Target sequence, a phage gp6-like head-tail connector protein from Sphingomonadales: MSVDLALAKQHLRVTHSNEDTIIAAYLAAAKAWVERYTGKGLTDAERVETLPAFPVGDISLAWGPYTADSLTITYLDSDLAEQTFTDFTVLSAFGATRVRADDVWPTAESVTLTYDAGYTSTPADLDAAVLLLTGEYYDNREAGTASSAASMAVESLCHPHRSVRV

Starting design, a 77-residue minibinder: HHISFSLDDVLAAVRAAIAVTENPAALDILEDLLESLEQDDDGEDYKPIIRKIIEKYKDSPGFDPSLKSLLEFFINN

Modelled complex:
Amino acid sequence: MSVDLALAKQHLRVTHSNEDTIIAAYLAAAKAWVERYTGKGLTDAERVETLPAFPVGDISLAWGPYTADSLTITYLDSDLAEQTFTDFTVLSAFGATRVRADDVWPTAESVTLTYDAGYTSTPADLDAAVLLLTGEYYDNREAGTASSAASMAVESLCHPHRSVRV
Amino acid sequence: HHISFSLDDVLAAVRAAIAVTENPAALDILEDLLESLEQDDDGEDYKPIIRKIIEKYKDSPGFDPSLKSLLEFFINN
């Protein structure tokens, strides 16, 4: 369960609906920032990534935490025919997920990775980071971005959840 | 050391605003903004895109104070 508009308004002590649009916007921006900073989805959702070709080595997934056995790989071959590639191994360590070909990656014109990733139950400190950041946007909307102290607090709450390598 | 907005943050905010906004004229403006942001090939600076949307719709009945505040928030940060 992630922070919704009602909880954000409660945190801000806003009881009316006159600012729902801007508060919803601040909350969404805060969630996107936390997701980008950590590499973790605040919801468990299907993720789709595209590549112009398979790389020489392992593929790093952009989203975590990865849901086991959820990855499907499709690609367009040199005749632009869609193929499914199944001979891979998923390697998860230190909050990051990589995908390794069991032998070699095929030649491809386009690659699509489809998988499930994100928290089903959001860590409490990530919820706190989202609320703190939303509050900073709300309190500082005329003055600009979040203060240095708030920025450091948000990053500290997020840091334990970051993937070791991007 | 300050948290700043990226294009992804702005996109998330615009999508959330669309979901909550009931005024059809304001929705038209937000949807045009979303489409313009999604077509930004370099993705480095969304502010010129928002400024163009403001100029395009500044006299529209859909450009109410709430929408104006939101777009100015992104430009000023």

The site is mostly helical, covering target residues from N18 to R36 and from L133 to E155. The binder lays helix 1 along the target's T21, A24, A25 and A28, and helix 4 against its I22, Y26, Y137 and R141, while the binder's opening loop reaches W33 and its neighbours. Every structure and outcome here is a computed prediction, untested by experiment. Each variant is compared with the parent sequence, the best design up to that point.

What verdict would you give H2S for binding the target? Neutral; predicted binding is flat. H2, in the binder's opening loop, rests against the target's S148 and hydrogen bonds to it. Serine gives this up and only brushes target S151, which suggests that the histidine's contacts contribute little. The parent sequence stays.

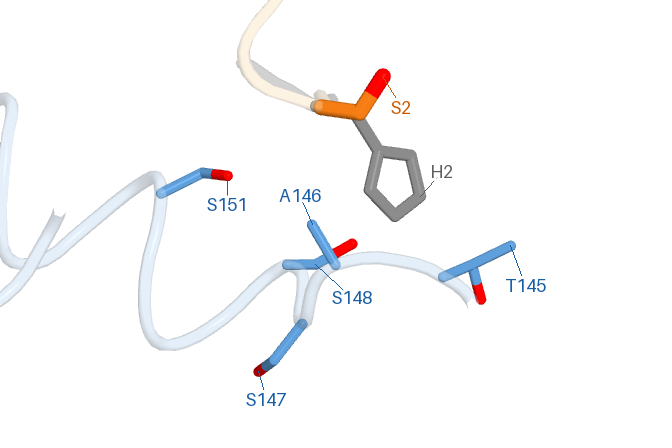
H2S near the target's S148 and S151, with the old side chain gray, the new one orange and target residues blue. Each close-up shows one of several predicted models, with close polar atoms joined by dashes; a bond that most other predictions lack is treated as absent in the text.

Is I3Y+A13F a gain, a loss or neutral? A large predicted loss. Binder I3 nestles among the target's W33, L133, S151 and V154, and A13, in helix 1, lies against target A25. With aromatic rings at both positions, no reliable binding arrangement emerges. Crowding is plausible, but neither mutation can be singled out, and both are dropped.

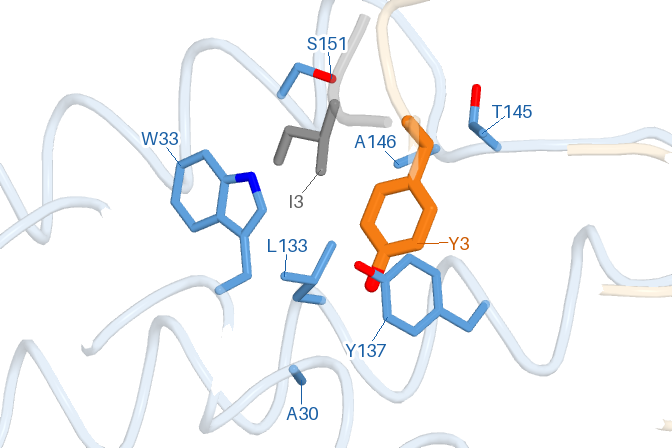
I3Y among the target's W33, L133 and Y137, with the variant overlaid on the parent's pose.

What is your call on F5V+A13V: keep, cut or indifferent? Cut; predicted binding worsens sharply. Binder F5, in the opening loop, touches the target's A29 and Y137. Valine shortens that side chain while adding a branch at position 13, opposite target A25. The complex becomes uncertain, and lost packing, added bulk or both could be responsible.

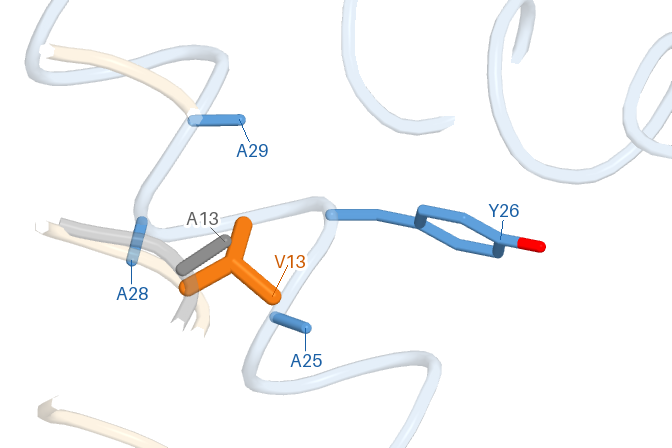
A13V beside the target's A25, A28 and A29, with the variant overlaid on the parent's pose.

Does the binder bind the target better with A16I? No, it is predicted to do far worse, so alanine stays. Binder A16, in helix 1, meets the target's A24, and the isoleucine variant cannot be placed with confidence. Facing alanines let helices approach closely, so a larger, branched side chain probably holds them apart.

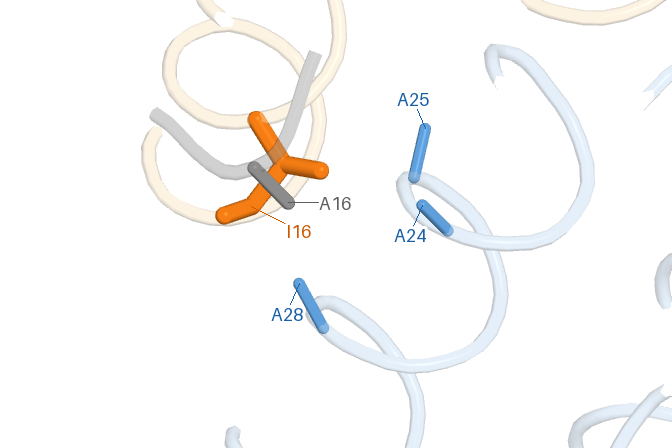
A16I facing the target's A24, A25 and A28.

What does I3M do to target engagement? Probably nothing, by the prediction. Methionine touches the same target residues as isoleucine: W33, L133, S151 and V154. This largely hydrophobic pocket seems to accept a flexible nonpolar chain as readily as a branched one. The parent sequence keeps I3.

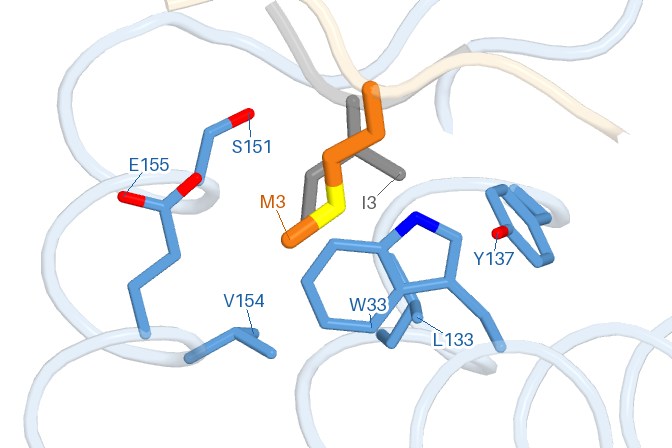
I3M among the target's W33, L133, S151 and V154.

What is your verdict on A17L? Strongly unfavourable; predicted binding falls steeply. Binder A17, in helix 1, only grazes the target's T21, which might look like room to fill. Yet leucine leaves no trustworthy pose and is dropped. The space is probably too shallow for a long side chain.

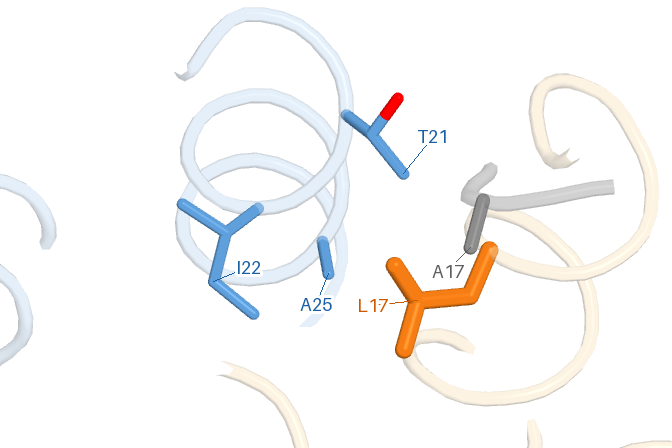
A17L near the target's T21, I22 and A25.

Would you label L70F a gain, a loss or neutral? A predicted loss, though a less severe one. Binder L70, in helix 4, sits against the target's I22 and A25. Phenylalanine is also hydrophobic, but with it the binder's placement becomes doubtful. A flat, rigid ring may fit this spot poorly, and leucine is retained.

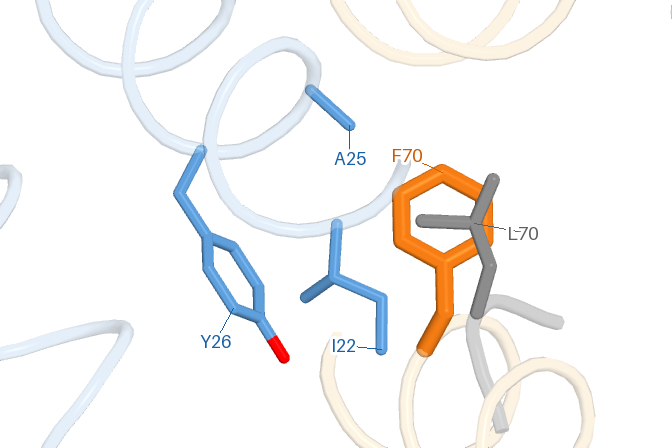
L70F beside the target's I22, A25 and Y26.

Keep, cut or indifferent: where does T21E fall? Keep; predicted binding improves greatly. The binder's T21, in the loop after helix 1, hardly reaches the target residue that happens also to be T21. Glutamate is longer and forms a hydrogen bond to that target threonine, plausibly securing this end of the interface. T21E enters the parent sequence.

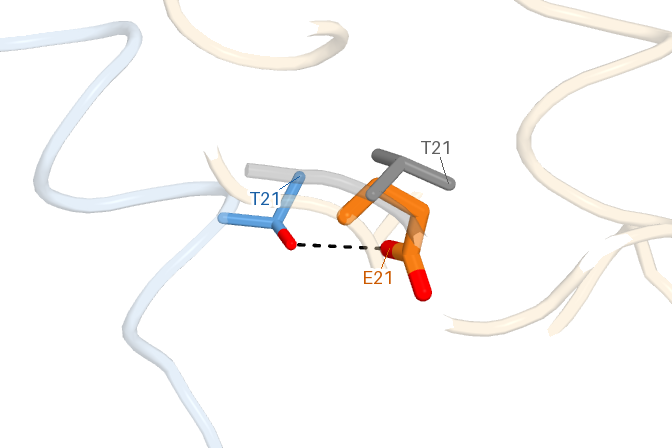
The binder's T21E opposite the target's T21.

Is binding any better with D8E? No, it is predicted to be about the same. Binder D8, in helix 1, skims the target's A32. Glutamate also comes within reach of target R36, but only faintly and without a salt bridge. A nearby opposite charge does not seem to be enough, and D8 stays.

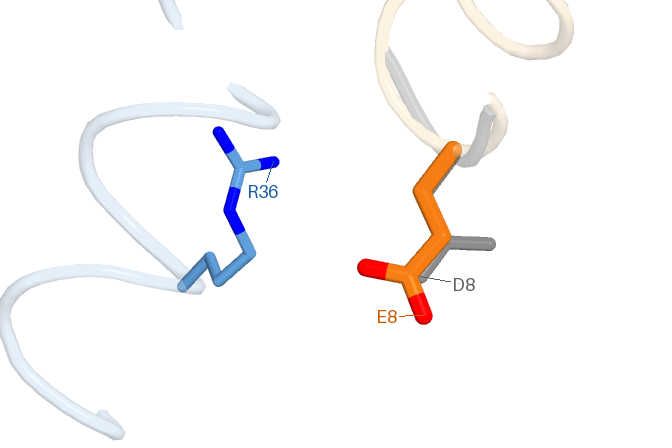
D8E near the target's R36.

What would you expect of A17K+N77H for target engagement? Much weaker predicted engagement, so both are dropped. Binder K17 presses against the target's T21 and hydrogen bonds to it, as binder S66 now does too. However, binder E21 loses its bond to that threonine, and binder V20 leaves target D20 and A24. At the binder's last position, histidine keeps asparagine's bond to the target's G144 backbone but not the one to T145. Disruption by lysine would fit the A17L result, though the pair cannot be separated.

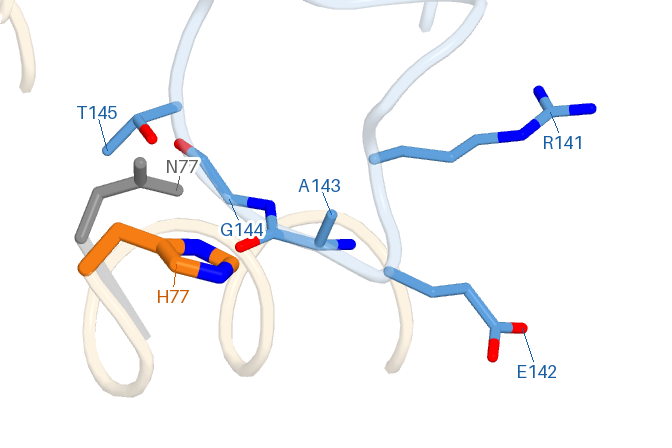
N77H beside the target's loop at G144 and T145.

How would you judge S69I for binding? Neutral; predicted binding holds level. Binder S69, in helix 4, makes glancing contact with the target's I22 and Y26. Isoleucine settles against target I22 and R141, yet the extra packing brings no evident benefit, and the contacts do not show why. Serine stays.

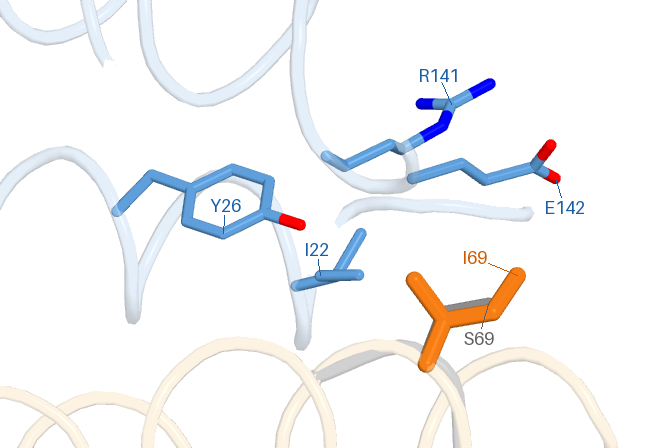
S69I near the target's I22, Y26 and R141.

Gain, loss or neutral for A13D? A large predicted loss, and the mutation is discarded. Binder A13 rests on the target's A25, whereas aspartate yields no dependable complex. It probably puts both bulk and an unpaired charge into a tight, nonpolar contact. Limited room here would also fit the earlier variants carrying phenylalanine and valine.

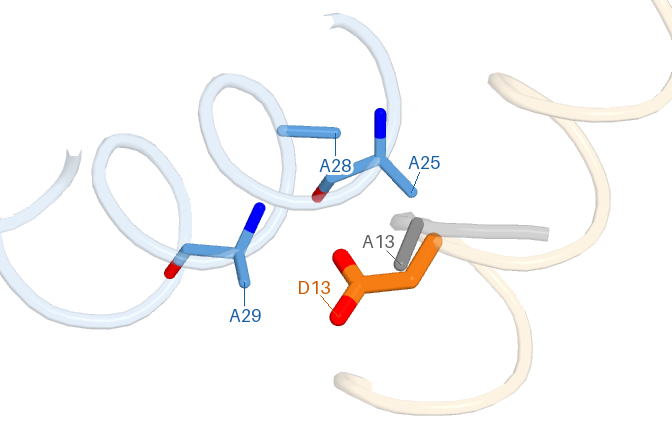
A13D facing the target's A25, A28 and A29.

What is your call on H1K+N77Q? Indifferent; predicted binding is flat. Binder H1 touches the target's M152 and E155 and hydrogen bonds to the latter, while lysine merely leans on E155. At the other end, glutamine keeps the bond to the target's G144 backbone and loses the one to T145. Neither lost bond appears essential, and the parent sequence is unchanged.

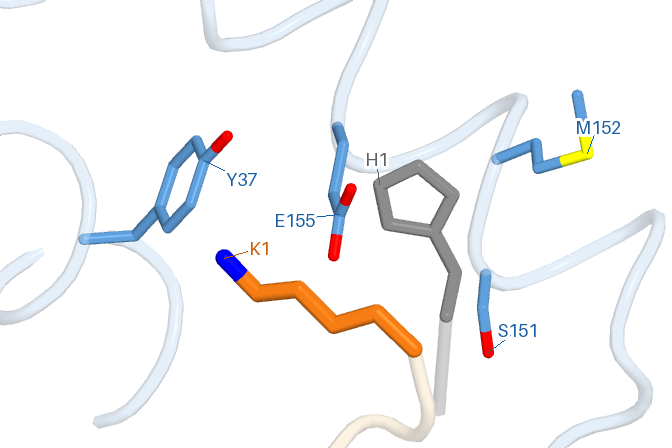
H1K near the target's M152 and E155.

Does the binder do better with N77D? Yes, predicted binding is better, and N77D joins T21E in the parent sequence. Binder N77 hydrogen bonds to the backbone of the target's G144 and T145, whereas aspartate makes no lasting contact. Elsewhere, the backbone of binder I3 gains a bond to target T145, and binder L70 loses touch with target Y26. Releasing the target's loop may let it meet the binder's opening residues, but the contacts do not fully explain the gain.

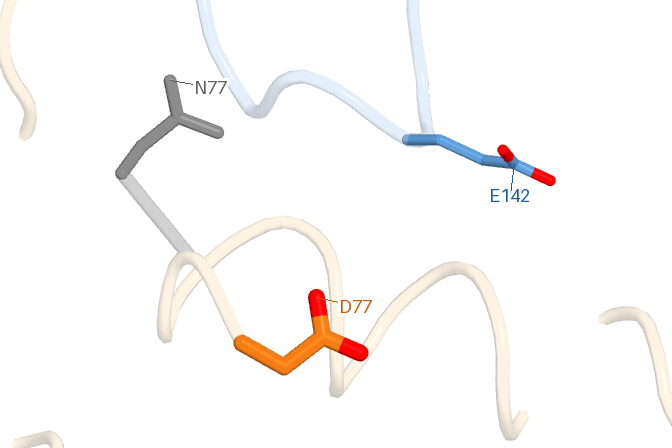
N77D near the target's E142, with the previous binder overlaid on the new pose.

What follows from F5L+S66E for target engagement? Stronger predicted engagement, and both mutations are carried forward. Binder S66, in helix 4, scarcely meets the target's I22. Glutamate lies against target E19 and I22 and hydrogen bonds to the backbone of target T21 and I22. These sit at the start of a helix, where free amide groups suit a carboxylate. Leucine at binder position 5 keeps target Y137 but lets go of G144. Binder H2 gains contacts with target A146, S147 and S148, while binder I3 loses its bond to T145 and binder F74 leaves target A29. The credit belongs to the pair.

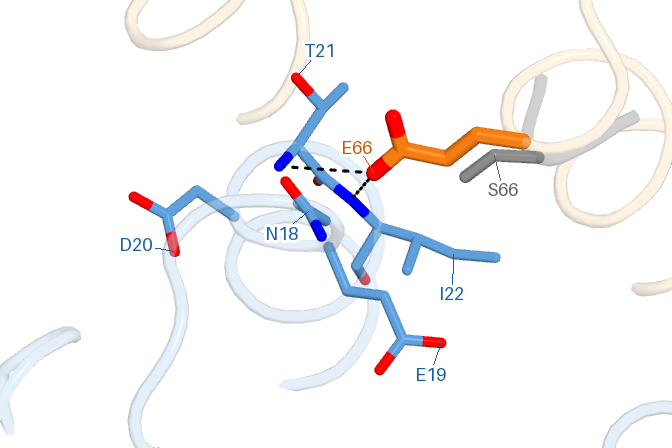
S66E beside the target's E19, T21 and I22.

What verdict does H2Q+V20R earn? Neutral; predicted binding hardly moves, and neither mutation is adopted. Binder Q2 preserves the bond to the target's A146 backbone and the contact with S148, but loses S147. In helix 1, R20 retains valine's contacts with target D20, T21 and A24, reaches the target's L5 and forms a salt bridge with D20. Meanwhile, binder E21 loses its bond to target T21 and binder E66 slips off target E19, so gains and losses may cancel.

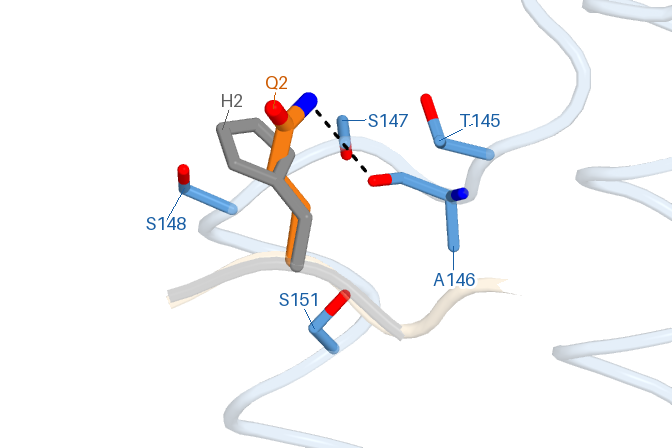
H2Q beside the target's A146, S147 and S148.

How would you label I3F+F73M: gain, loss or neutral? A large predicted loss, so both are dropped. Binder F3 still occupies the pocket by target W33 and adds packing against A146 and A150, but the position's backbone bonds to target A146 and S151 disappear. Binder H1 and H2 also lose their bonds to target E155 and A146. In helix 4, methionine keeps F73's contacts with target Y26 and Y137 but loses R141 and G144. A ring at position 3 may displace the opening loop, consistent with the I3Y variant, though neither ring is tested alone.

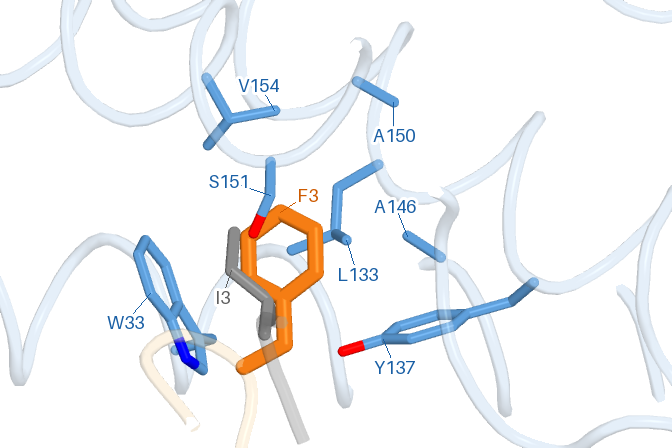
I3F among the target's W33, L133, A146 and V154.

The best design carries F5L+T21E+S66E+N77D. It is predicted to bind far better than the starting design, with a confidently modelled interface.

Final sequence: HHISLSLDDVLAAVRAAIAVEENPAALDILEDLLESLEQDDDGEDYKPIIRKIIEKYKDSPGFDPELKSLLEFFIND

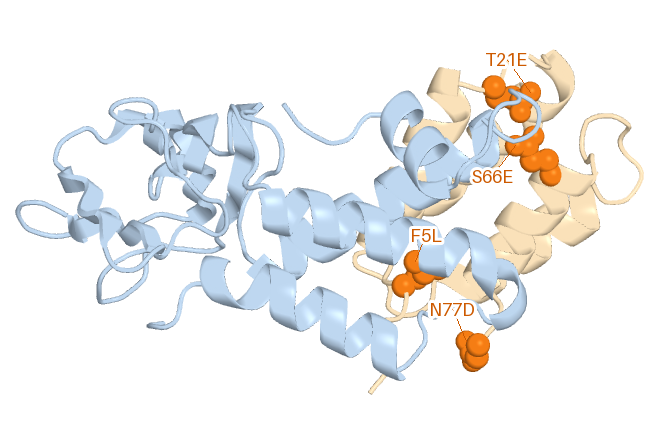
The final complex, with the target pale blue, the binder pale orange and the side chains that differ from the start as orange spheres.

For this target, the predictions favour a close-fitting helix 1, with alanines at binder positions 13, 16 and 17 facing the target's A25, A24 and T21. Every variant that enlarges one of them fares far worse. Hydrophobic packing comes from isoleucine or methionine at binder position 3 by target W33, L5 against target Y137, L70 against target I22 and A25, and F73 against target Y26 and Y137. Avoid phenylalanine at 70, and treat rings at 3 with suspicion.

Among polar contacts, the predictions most clearly favour binder E21 bonding to target T21. They also favour binder E66 at the start of that target helix, tested only together with F5L, and aspartate over asparagine at binder position 77. Binder S6 and D9 pair with target R36 in both the starting and final designs, but are never varied. Binder positions 1, 2, 8, 20 and 69 appear tolerant of the changes tried, so added contacts there need not improve predicted binding.